The target is an Ig-like domain-containing protein from Nocardia, possibly just one domain of it.

Target sequence: MRIGYIASACLLLAATSVGQALCSGSAAAATPSNCTSSLVGRGAMAYCADSNGGSYRATAICVSFDGTQQIPRSAPNWVYDGSSLVTCPEFTVETTAGIETRDY

The binder is a nanobody, with binding loops CDR1, CDR2 and CDR3. Numbering runs sequentially along each chain.

Starting design: QVQLQESGGGLVQAGGSLRLSCVASGRTDGIDVNVWFRQAPGKERKFVAAIEGGRTLYAESVKGRFTISRDNAKNTVHLQMNSLKPEDTAVYYCHSMDSRVRAEYWGKGTQVTVSS

Folding the sequences together gives this model.
């Protein structure tokens, strides 16, 4: 009863992690960690050094030129590694960079 | 660096017209957004019009009366103001942005006064 448990969880985690040791139970997917975001160009970028089997995407708060609307934008795709990019619409100013994460 | 200089303000009767100009000097080749703001005495600075990538946006209060345009050869942005009203009285500011290097620039403003 313990063999299928340990072998499956450890193999899946090892396949998704670079050379990392084993885990048991529900460690197959978790929220990304070691994440950074910044304003870039007309929007924002996000990057997480450790996806942990989860995914992430860049977010931005885009403020209309008259200051009356704050428009949240999210990158259209979720990523498991590398940079995520989001662009603010025309006639807005990018003011805040952020990151959305999920454990799948 | 970029410097912006507005001109064309003045006193005009209601129903009249004025044309504002904003000339940019310095390293202007990266400017991709140009905006006009205005500020009446004792009021917050308010958006008037913008031009970005050949597309334009106007505040509702000026739509149909004001026209923003850009002459790239002269590094100049214009605001044609028609059918002026006393409520258009304000200092008008030119604002430019270079999104590649995330820089913004402001002019010193030009006074527009519309008498009834």
């Amino acid at each position: 009863m313990r063999i299928g448990y340990i072998a499956s969880a450890c193999l899946l985690l090892a396949a998704t992690s670079v050379g990392q040791a084993l885990c048991s139970g529900s460690a197959a997917a978790a929220t990304p960690s070691n994440c950074t975001s910044s304003l870039v160009g007309r929007g924002a970028m996000a990057y997480c050094a450790d996806s942990n089997g989860g995914s992430y995407r860049a977010t931005a708060i885009c403020v209309s030129f008259d200051g009356t609307q704050q428009i949240p934008r999210s990158a259209p795709n979720w990523v498991y590694d590398g940079s995520s990019l989001v662009t603010c619409p025309e006639f807005t100013v990018e003011t805040t960079a952020g990151i959305e994460t999920r454990d799948y | 660096q970029v410097q912006l200089q507005e001109s064309g303000g003045g006193l005009v009767q209601a129903g009249g017209s004025l044309r504002l100009s904003c000339v940019a000097s310095g390293r202007t080749d990266g400017i991709d957004v140009n905006v006009w703001f205005r500020q009446a005495p004792g009021k917050e600075r308010k958006f008037v019009a913008a031009i970005e990538g050949g597309r334009t946006l106007y505040a509702e209060s000026v739509k149909g009366r004001f026209t923003i345009s850009r002459d790239n050869a002269k590094n100049t942005v214009h605001l044609q103001m028609n059918s002026l009203k006393p409520e258009d009285t304000a200092v008008y500011y030119c604002h430019s942005m270079d999104s590649r290097v995330r820089a913004e620039y402001w002019g010193k403003g030009t006074q527009v006064t519309v008498s009834s």

The target's site combines the strand residues Leu39 and Glu94 with the loop residues Val40, Gly41, Arg42, Phe65, Asp66, Glu90 and Phe91, so it offers two aromatic rings among charges of both signs. Every structure and binding effect here is computed, not measured. Each round alters the working design, meaning the best so far, and substitutions always refer to the binder.

## Round 1

Problem: Isoleucine goes in place of Ala50 (CDR2), which rests on the target's Phe65 and Phe91, and valine in place of Met97 (CDR3), which rests on Phe65. What's the verdict?

Solution: Unfavorable, with weaker predicted binding. No reliable pose emerges. Branched side chains may fit poorly against the rings, though either substitution could be responsible.

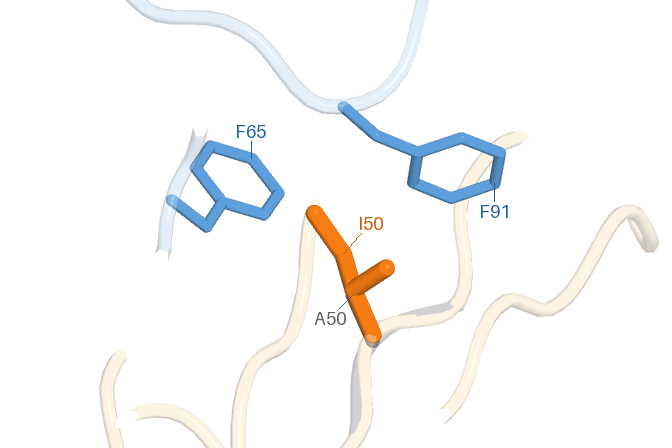
Isoleucine in place of Ala50, overlaid on the earlier pose by the target's Phe65 and Phe91, with old side chain gray, new orange and target blue. These views use one predicted model apiece and draw its polar contacts as dashes; the discussion ignores those that don't recur across predictions.

## Round 2

Problem: Threonine replaces Arg55 (CDR2), which touches the target's Phe91 and forms a salt bridge with Glu90. Serine replaces Arg102 (CDR3), which touches Leu39 and bridges to Glu94. Is this binder stronger or weaker?

Solution: Weaker, by prediction, and its placement is uncertain. Short, neutral side chains cannot form either salt bridge, a likely cost.

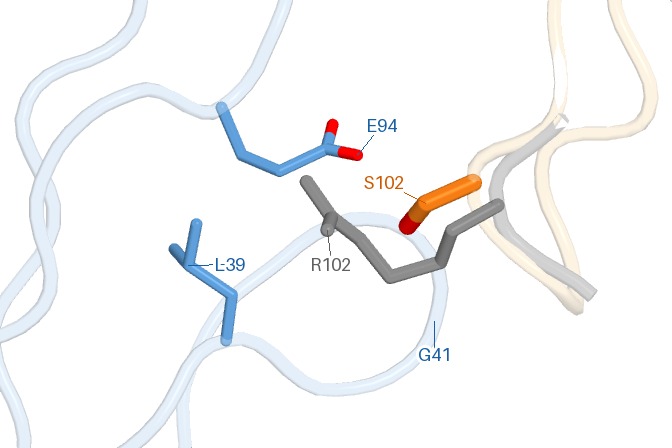
Serine in place of Arg102, overlaid on the earlier pose near the target's Leu39, Gly41 and Glu94.

## Round 3

Problem: Methionine replaces Ala50, beside the target's two rings, and histidine replaces Arg55, the partner of Glu90. Might this weaken binding?

Solution: Yes, a weaker binder is predicted, with no dependable pose. Methionine may crowd the rings, while histidine, shorter than arginine and mostly neutral, may serve Glu90 poorly.

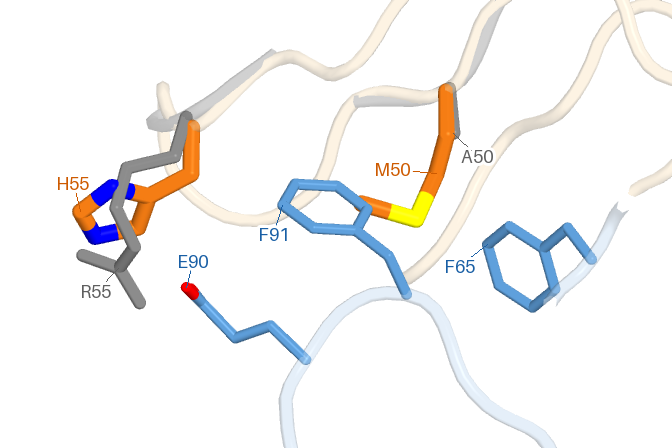
Methionine and histidine in place of Ala50 and Arg55, overlaid on the earlier pose by the target's Phe65, Glu90 and Phe91.

## Round 4

Problem: What happens to affinity with leucine in place of Arg55 and lysine in place of Arg102, which bridge to the target's Glu90 and Glu94 respectively?

Solution: Predicted affinity falls, and the pose is unresolved. Lysine keeps its position positive, but leucine cannot pair with Glu90. That is a plausible cause, though not an isolated one.

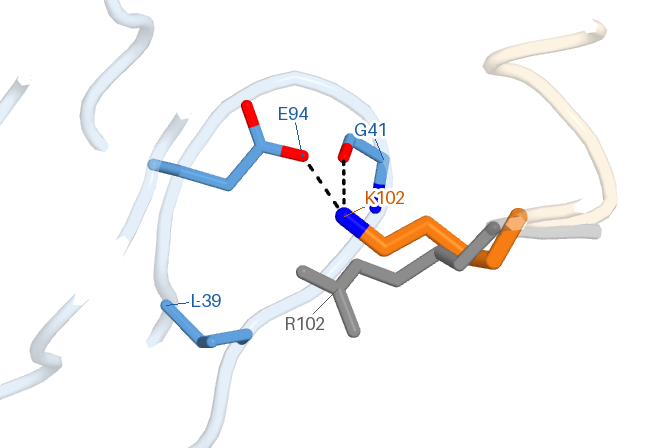
Lysine in place of Arg102, with the target's Leu39, Gly41 and Glu94.

## Round 5

Problem: Valine replaces Glu52 (CDR2), which bridges to the target's Arg42, touches Glu90 and Phe91, and hydrogen-bonds to Phe91's backbone. Tyrosine replaces Leu57 (CDR2), also against Phe91. Is this a downgrade?

Solution: Yes, a predicted downgrade, with no trustworthy pose. Valine's side chain can make neither polar interaction, and tyrosine's bulk may add to the problem.

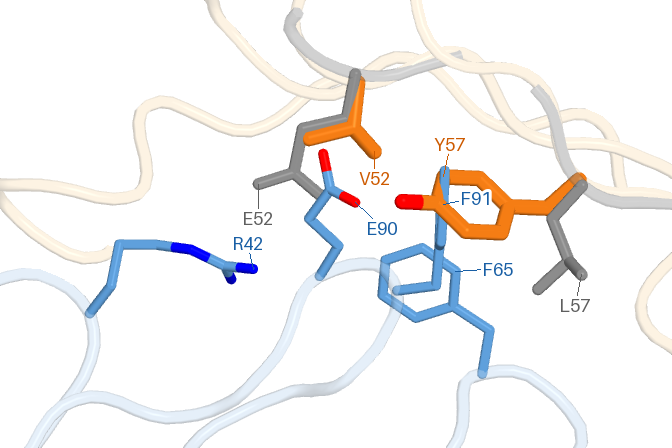
Valine and tyrosine in place of Glu52 and Leu57, overlaid on the earlier pose by the target's Arg42, Phe65, Glu90 and Phe91.

## Round 6

Problem: What's the verdict on leucine in place of Met97, which lies on the target's Phe65, with aspartate in place of Glu104 (CDR3), which has no lasting target contact?

Solution: Unfavorable: modelled binding weakens and the pose is uncertain. Both substitutions are conservative, and the contacts offer no clear explanation.

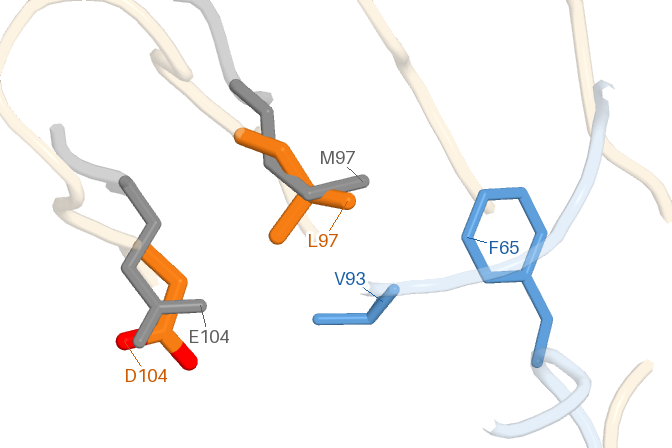
Leucine and aspartate in place of Met97 and Glu104, with the target's Phe65 and Val93.

## Round 7

Problem: Tyrosine alone goes in place of Glu52, the partner of the target's Arg42 and Phe91 backbone. Stronger or weaker?

Solution: Weaker in the prediction, without a convincing pose. A large, neutral ring apparently cannot stand in for the carboxylate.

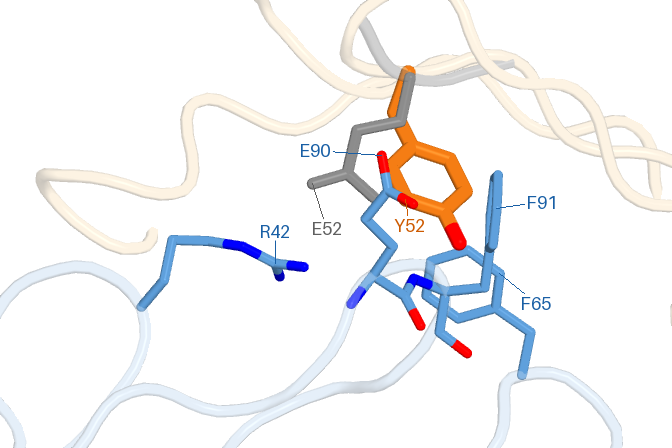
Tyrosine in place of Glu52, overlaid on the earlier pose by the target's Arg42, Phe65, Glu90 and Phe91.

## Round 8

Problem: Glutamine replaces Glu52 and threonine replaces Ser99 (CDR3), both of which contact the target's Arg42. Might this make a weaker binder?

Solution: Yes, computed binding is weaker and the pose unclear. Glutamine keeps glutamate's shape but loses its charge, suggesting that the salt bridge matters, although threonine may contribute.

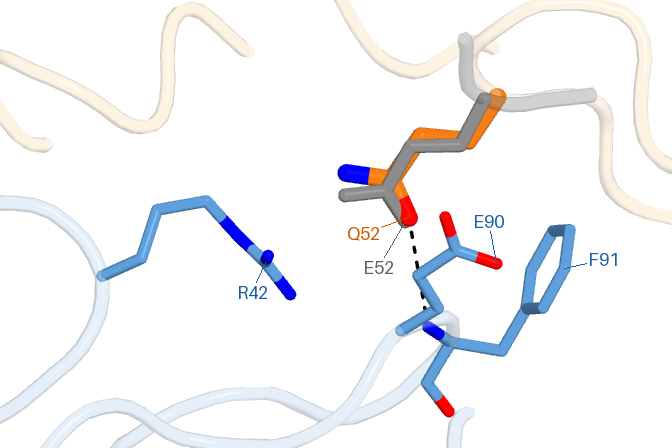
Glutamine in place of Glu52, with the target's Arg42, Glu90 and Phe91.

## Round 9

Problem: Asparagine replaces Arg55 and lysine replaces Arg102, the partners of the target's Glu90 and Glu94. What happens to affinity?

Solution: Expected affinity falls, with no settled pose. As in rounds 2 to 4, position 55 loses its positive charge, a suggestive pattern even though a second substitution always accompanies it.

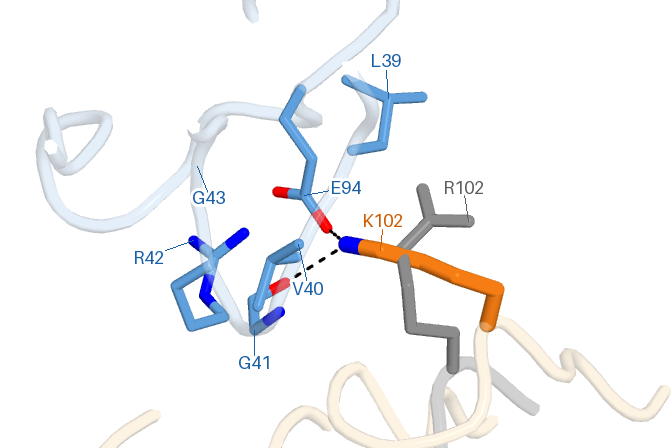
Lysine in place of Arg102, with the target's Leu39 through Gly43 and Glu94.

## Round 10

Problem: Should tyrosine alone in place of Ala50, against the target's Phe65 and Phe91, be considered a downgrade?

Solution: Yes, a computed downgrade, and the binder cannot be placed reliably. Isoleucine, methionine and tyrosine all exceed alanine in size, so space here is probably tight.

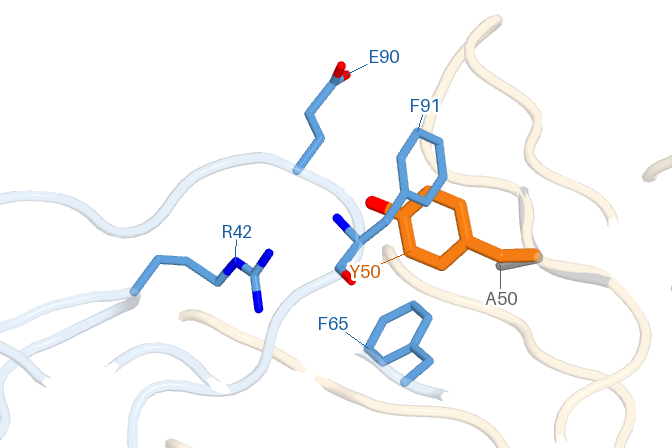
Tyrosine in place of Ala50, overlaid on the earlier pose by the target's Arg42, Phe65, Glu90 and Phe91.

## Round 11

Problem: What's the verdict on asparagine in place of Gly53 (CDR2), which makes no sustained contact with the target?

Solution: Favorable: predicted binding improves greatly. Asn53 hydrogen-bonds to the target's Glu90. Its amide probably helps anchor the loop by donating to the carboxylate, where glycine has no side chain to offer. This becomes the working design.

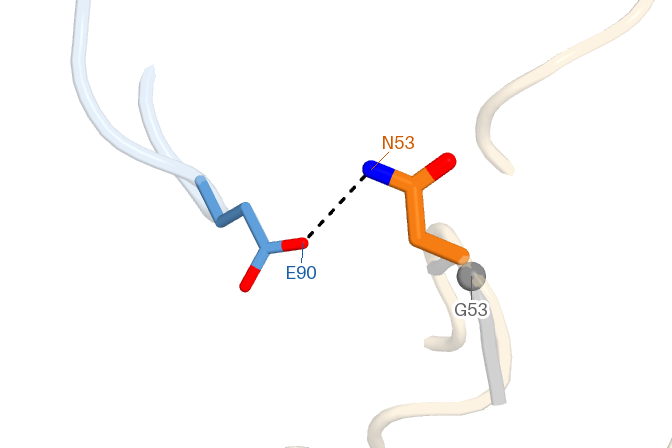
Asparagine in place of Gly53, with the target's Glu90.

## Round 12

Problem: With aspartate in place of Asn53, which hydrogen-bonds to the target's Glu90, is the binder stronger or weaker?

Solution: Far weaker, by prediction, with no credible pose. Aspartate is similar in size but trades the donor for a negative charge, which likely repels Glu90. Asn53 stays.

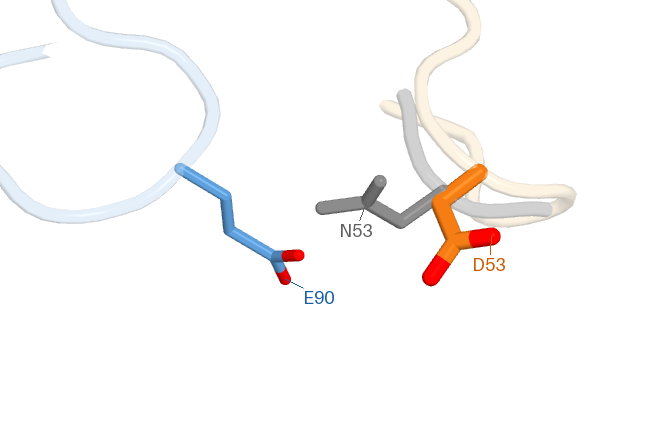
Aspartate in place of Asn53, with the target's Glu90.

## Round 13

Problem: Tyrosine replaces Met97, which in the working design lies against the target's Phe65 and Val93. Might this weaken binding?

Solution: Yes, modelled binding is weaker. Tyr97 instead touches and hydrogen-bonds to Glu94, and the binder's Ala50 loses contact with Phe65. A neutral hydrogen bond may not repay the lost packing.

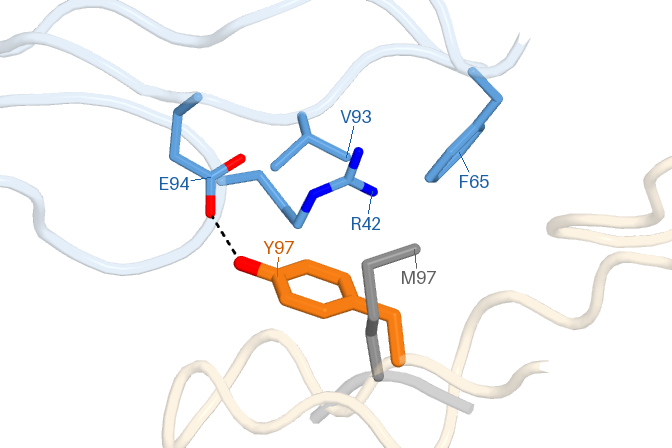
Tyrosine in place of Met97, with the target's Arg42, Phe65, Val93 and Glu94.

## Round 14

Problem: Lysine replaces Arg55, which bridges to the target's Glu90 and touches Phe91. Arginine replaces Met97, against Phe65 and Val93. What happens to affinity?

Solution: Predicted affinity rises. Lys55 keeps the salt bridge and lies against both Glu90 and Phe91. Arg97 gives up methionine's packing and bridges to Glu94, despite approaching the target's positive Arg42. The binder's Arg102 gains contact with Val40 and Gly41 but loses a hydrogen bond to Gly41's backbone, and Ser99 loosens from Arg42.

The added salt bridge may outweigh the losses, but neither substitution can be credited alone. Both join Asn53 in the working design.

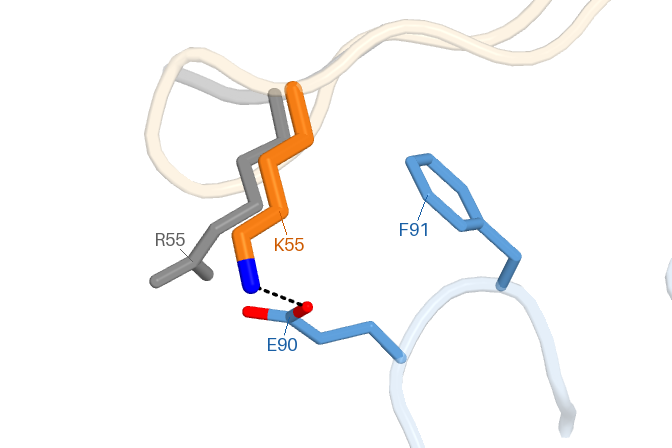
Lysine in place of Arg55, with the target's Glu90 and Phe91.

## Round 15

Problem: Is tyrosine in place of Ser99, which now only grazes the target's Gly41 and Arg42, a downgrade?

Solution: Yes, a predicted downgrade. Tyr99 lies against both residues and hydrogen-bonds to Arg42. The binder's Arg97 leaves Arg42 and touches Val93, while Arg102 regains its bond to Gly41. These contacts look helpful and do not explain the result.

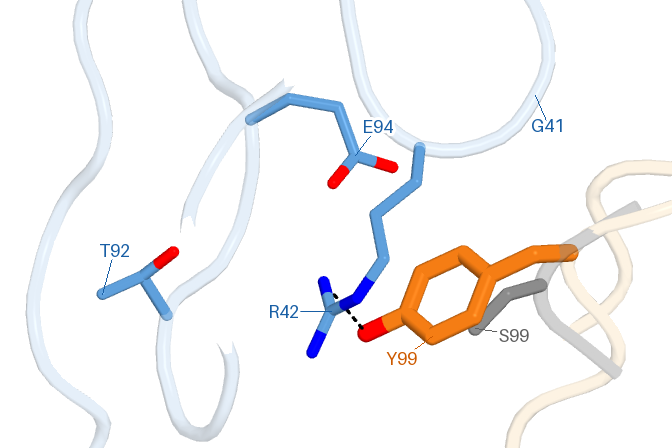
Tyrosine in place of Ser99, with the target's Gly41, Arg42, Thr92 and Glu94.

## Round 16

Problem: Lysine replaces Arg100 (CDR3), which just brushes the target's Gly41. Valine replaces Arg102, which covers Leu39, Val40 and Gly41 and bridges to Glu94. What's the verdict?

Solution: Unfavorable, with much weaker predicted binding. Lys100 holds no contact, and Val102 scarcely reaches those three residues. The binder's Arg97 and Ser99 pick up contacts with Val93 and Gly41 respectively. Losing Arg102's reach and charge is the likelier cause, though it is not tested alone.

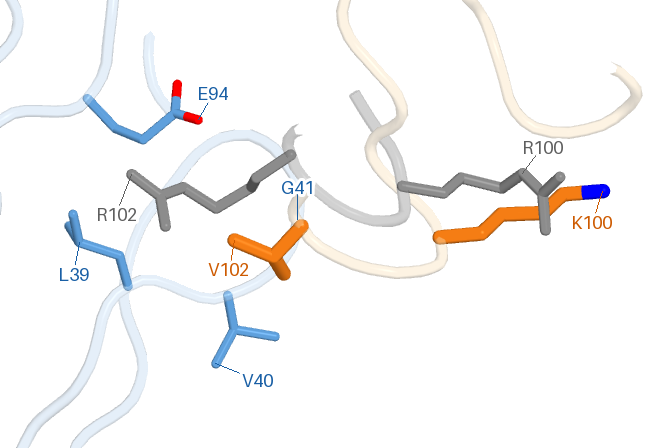
Lysine and valine in place of Arg100 and Arg102, with the target's Leu39, Val40, Gly41 and Glu94.

## Round 17

Problem: With aspartate in place of Ser99, in faint contact with the target's Gly41 and Arg42, is the binder stronger or weaker?

Solution: Much weaker, as computed. Asp99 touches and bridges to Arg42 but sits near the negative Glu94, and the binder's Arg97 again trades Arg42 for Val93. Tyrosine also fares worse than serine, so this position may prefer a small residue, with charge repulsion perhaps deepening the loss here.

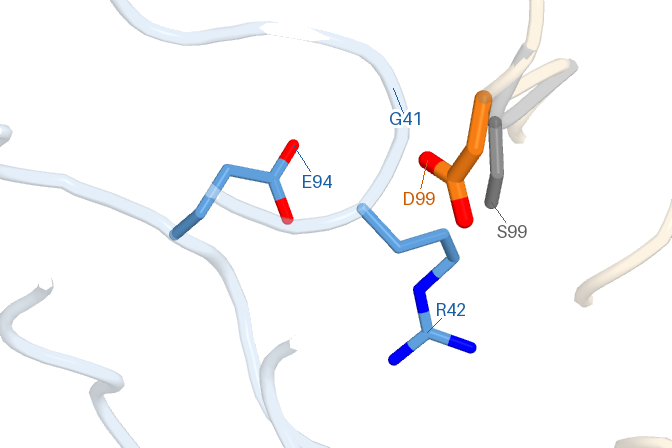
Aspartate in place of Ser99, with the target's Gly41, Arg42 and Glu94.

## What the predictions favor

The best design comes from round 14 and carries Asn53, Lys55 and Arg97. It is predicted to bind far better than the start, with moderate confidence in its interface.

Final design: QVQLQESGGGLVQAGGSLRLSCVASGRTDGIDVNVWFRQAPGKERKFVAAIENGKTLYAESVKGRFTISRDNAKNTVHLQMNSLKPEDTAVYYCHSRDSRVRAEYWGKGTQVTVSS

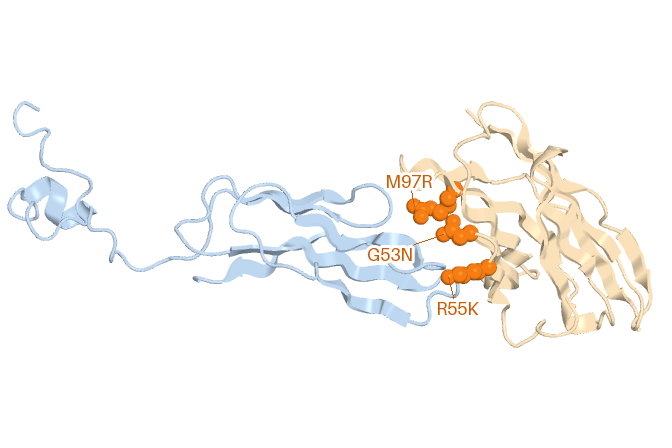
The final complex, with target pale blue, binder pale orange and changed side chains as orange spheres.

The predictions favor a hydrophobic surface over the target's Phe65 and Phe91, supplied by the binder's Val33, Val35, Phe47, Leu57 and a small Ala50. Around it, they favor matched polar partners. The target's Arg42 pairs with an acid at binder position 52, and Glu90 with a neutral donor at 53 and a positive side chain at 55. Glu94 pairs with long, positive side chains at 97 and 102, the latter also covering Leu39 through Gly41. The preferences at 55, 97 and 102 rest largely on paired substitutions and are less certain.

The predictions disfavor bulk at 50, tyrosine at 97 or 99, acids at 53 or 99, and removing the charge at 52, 55 or 102. At this site, a new contact is best judged together with the charges and packing around it.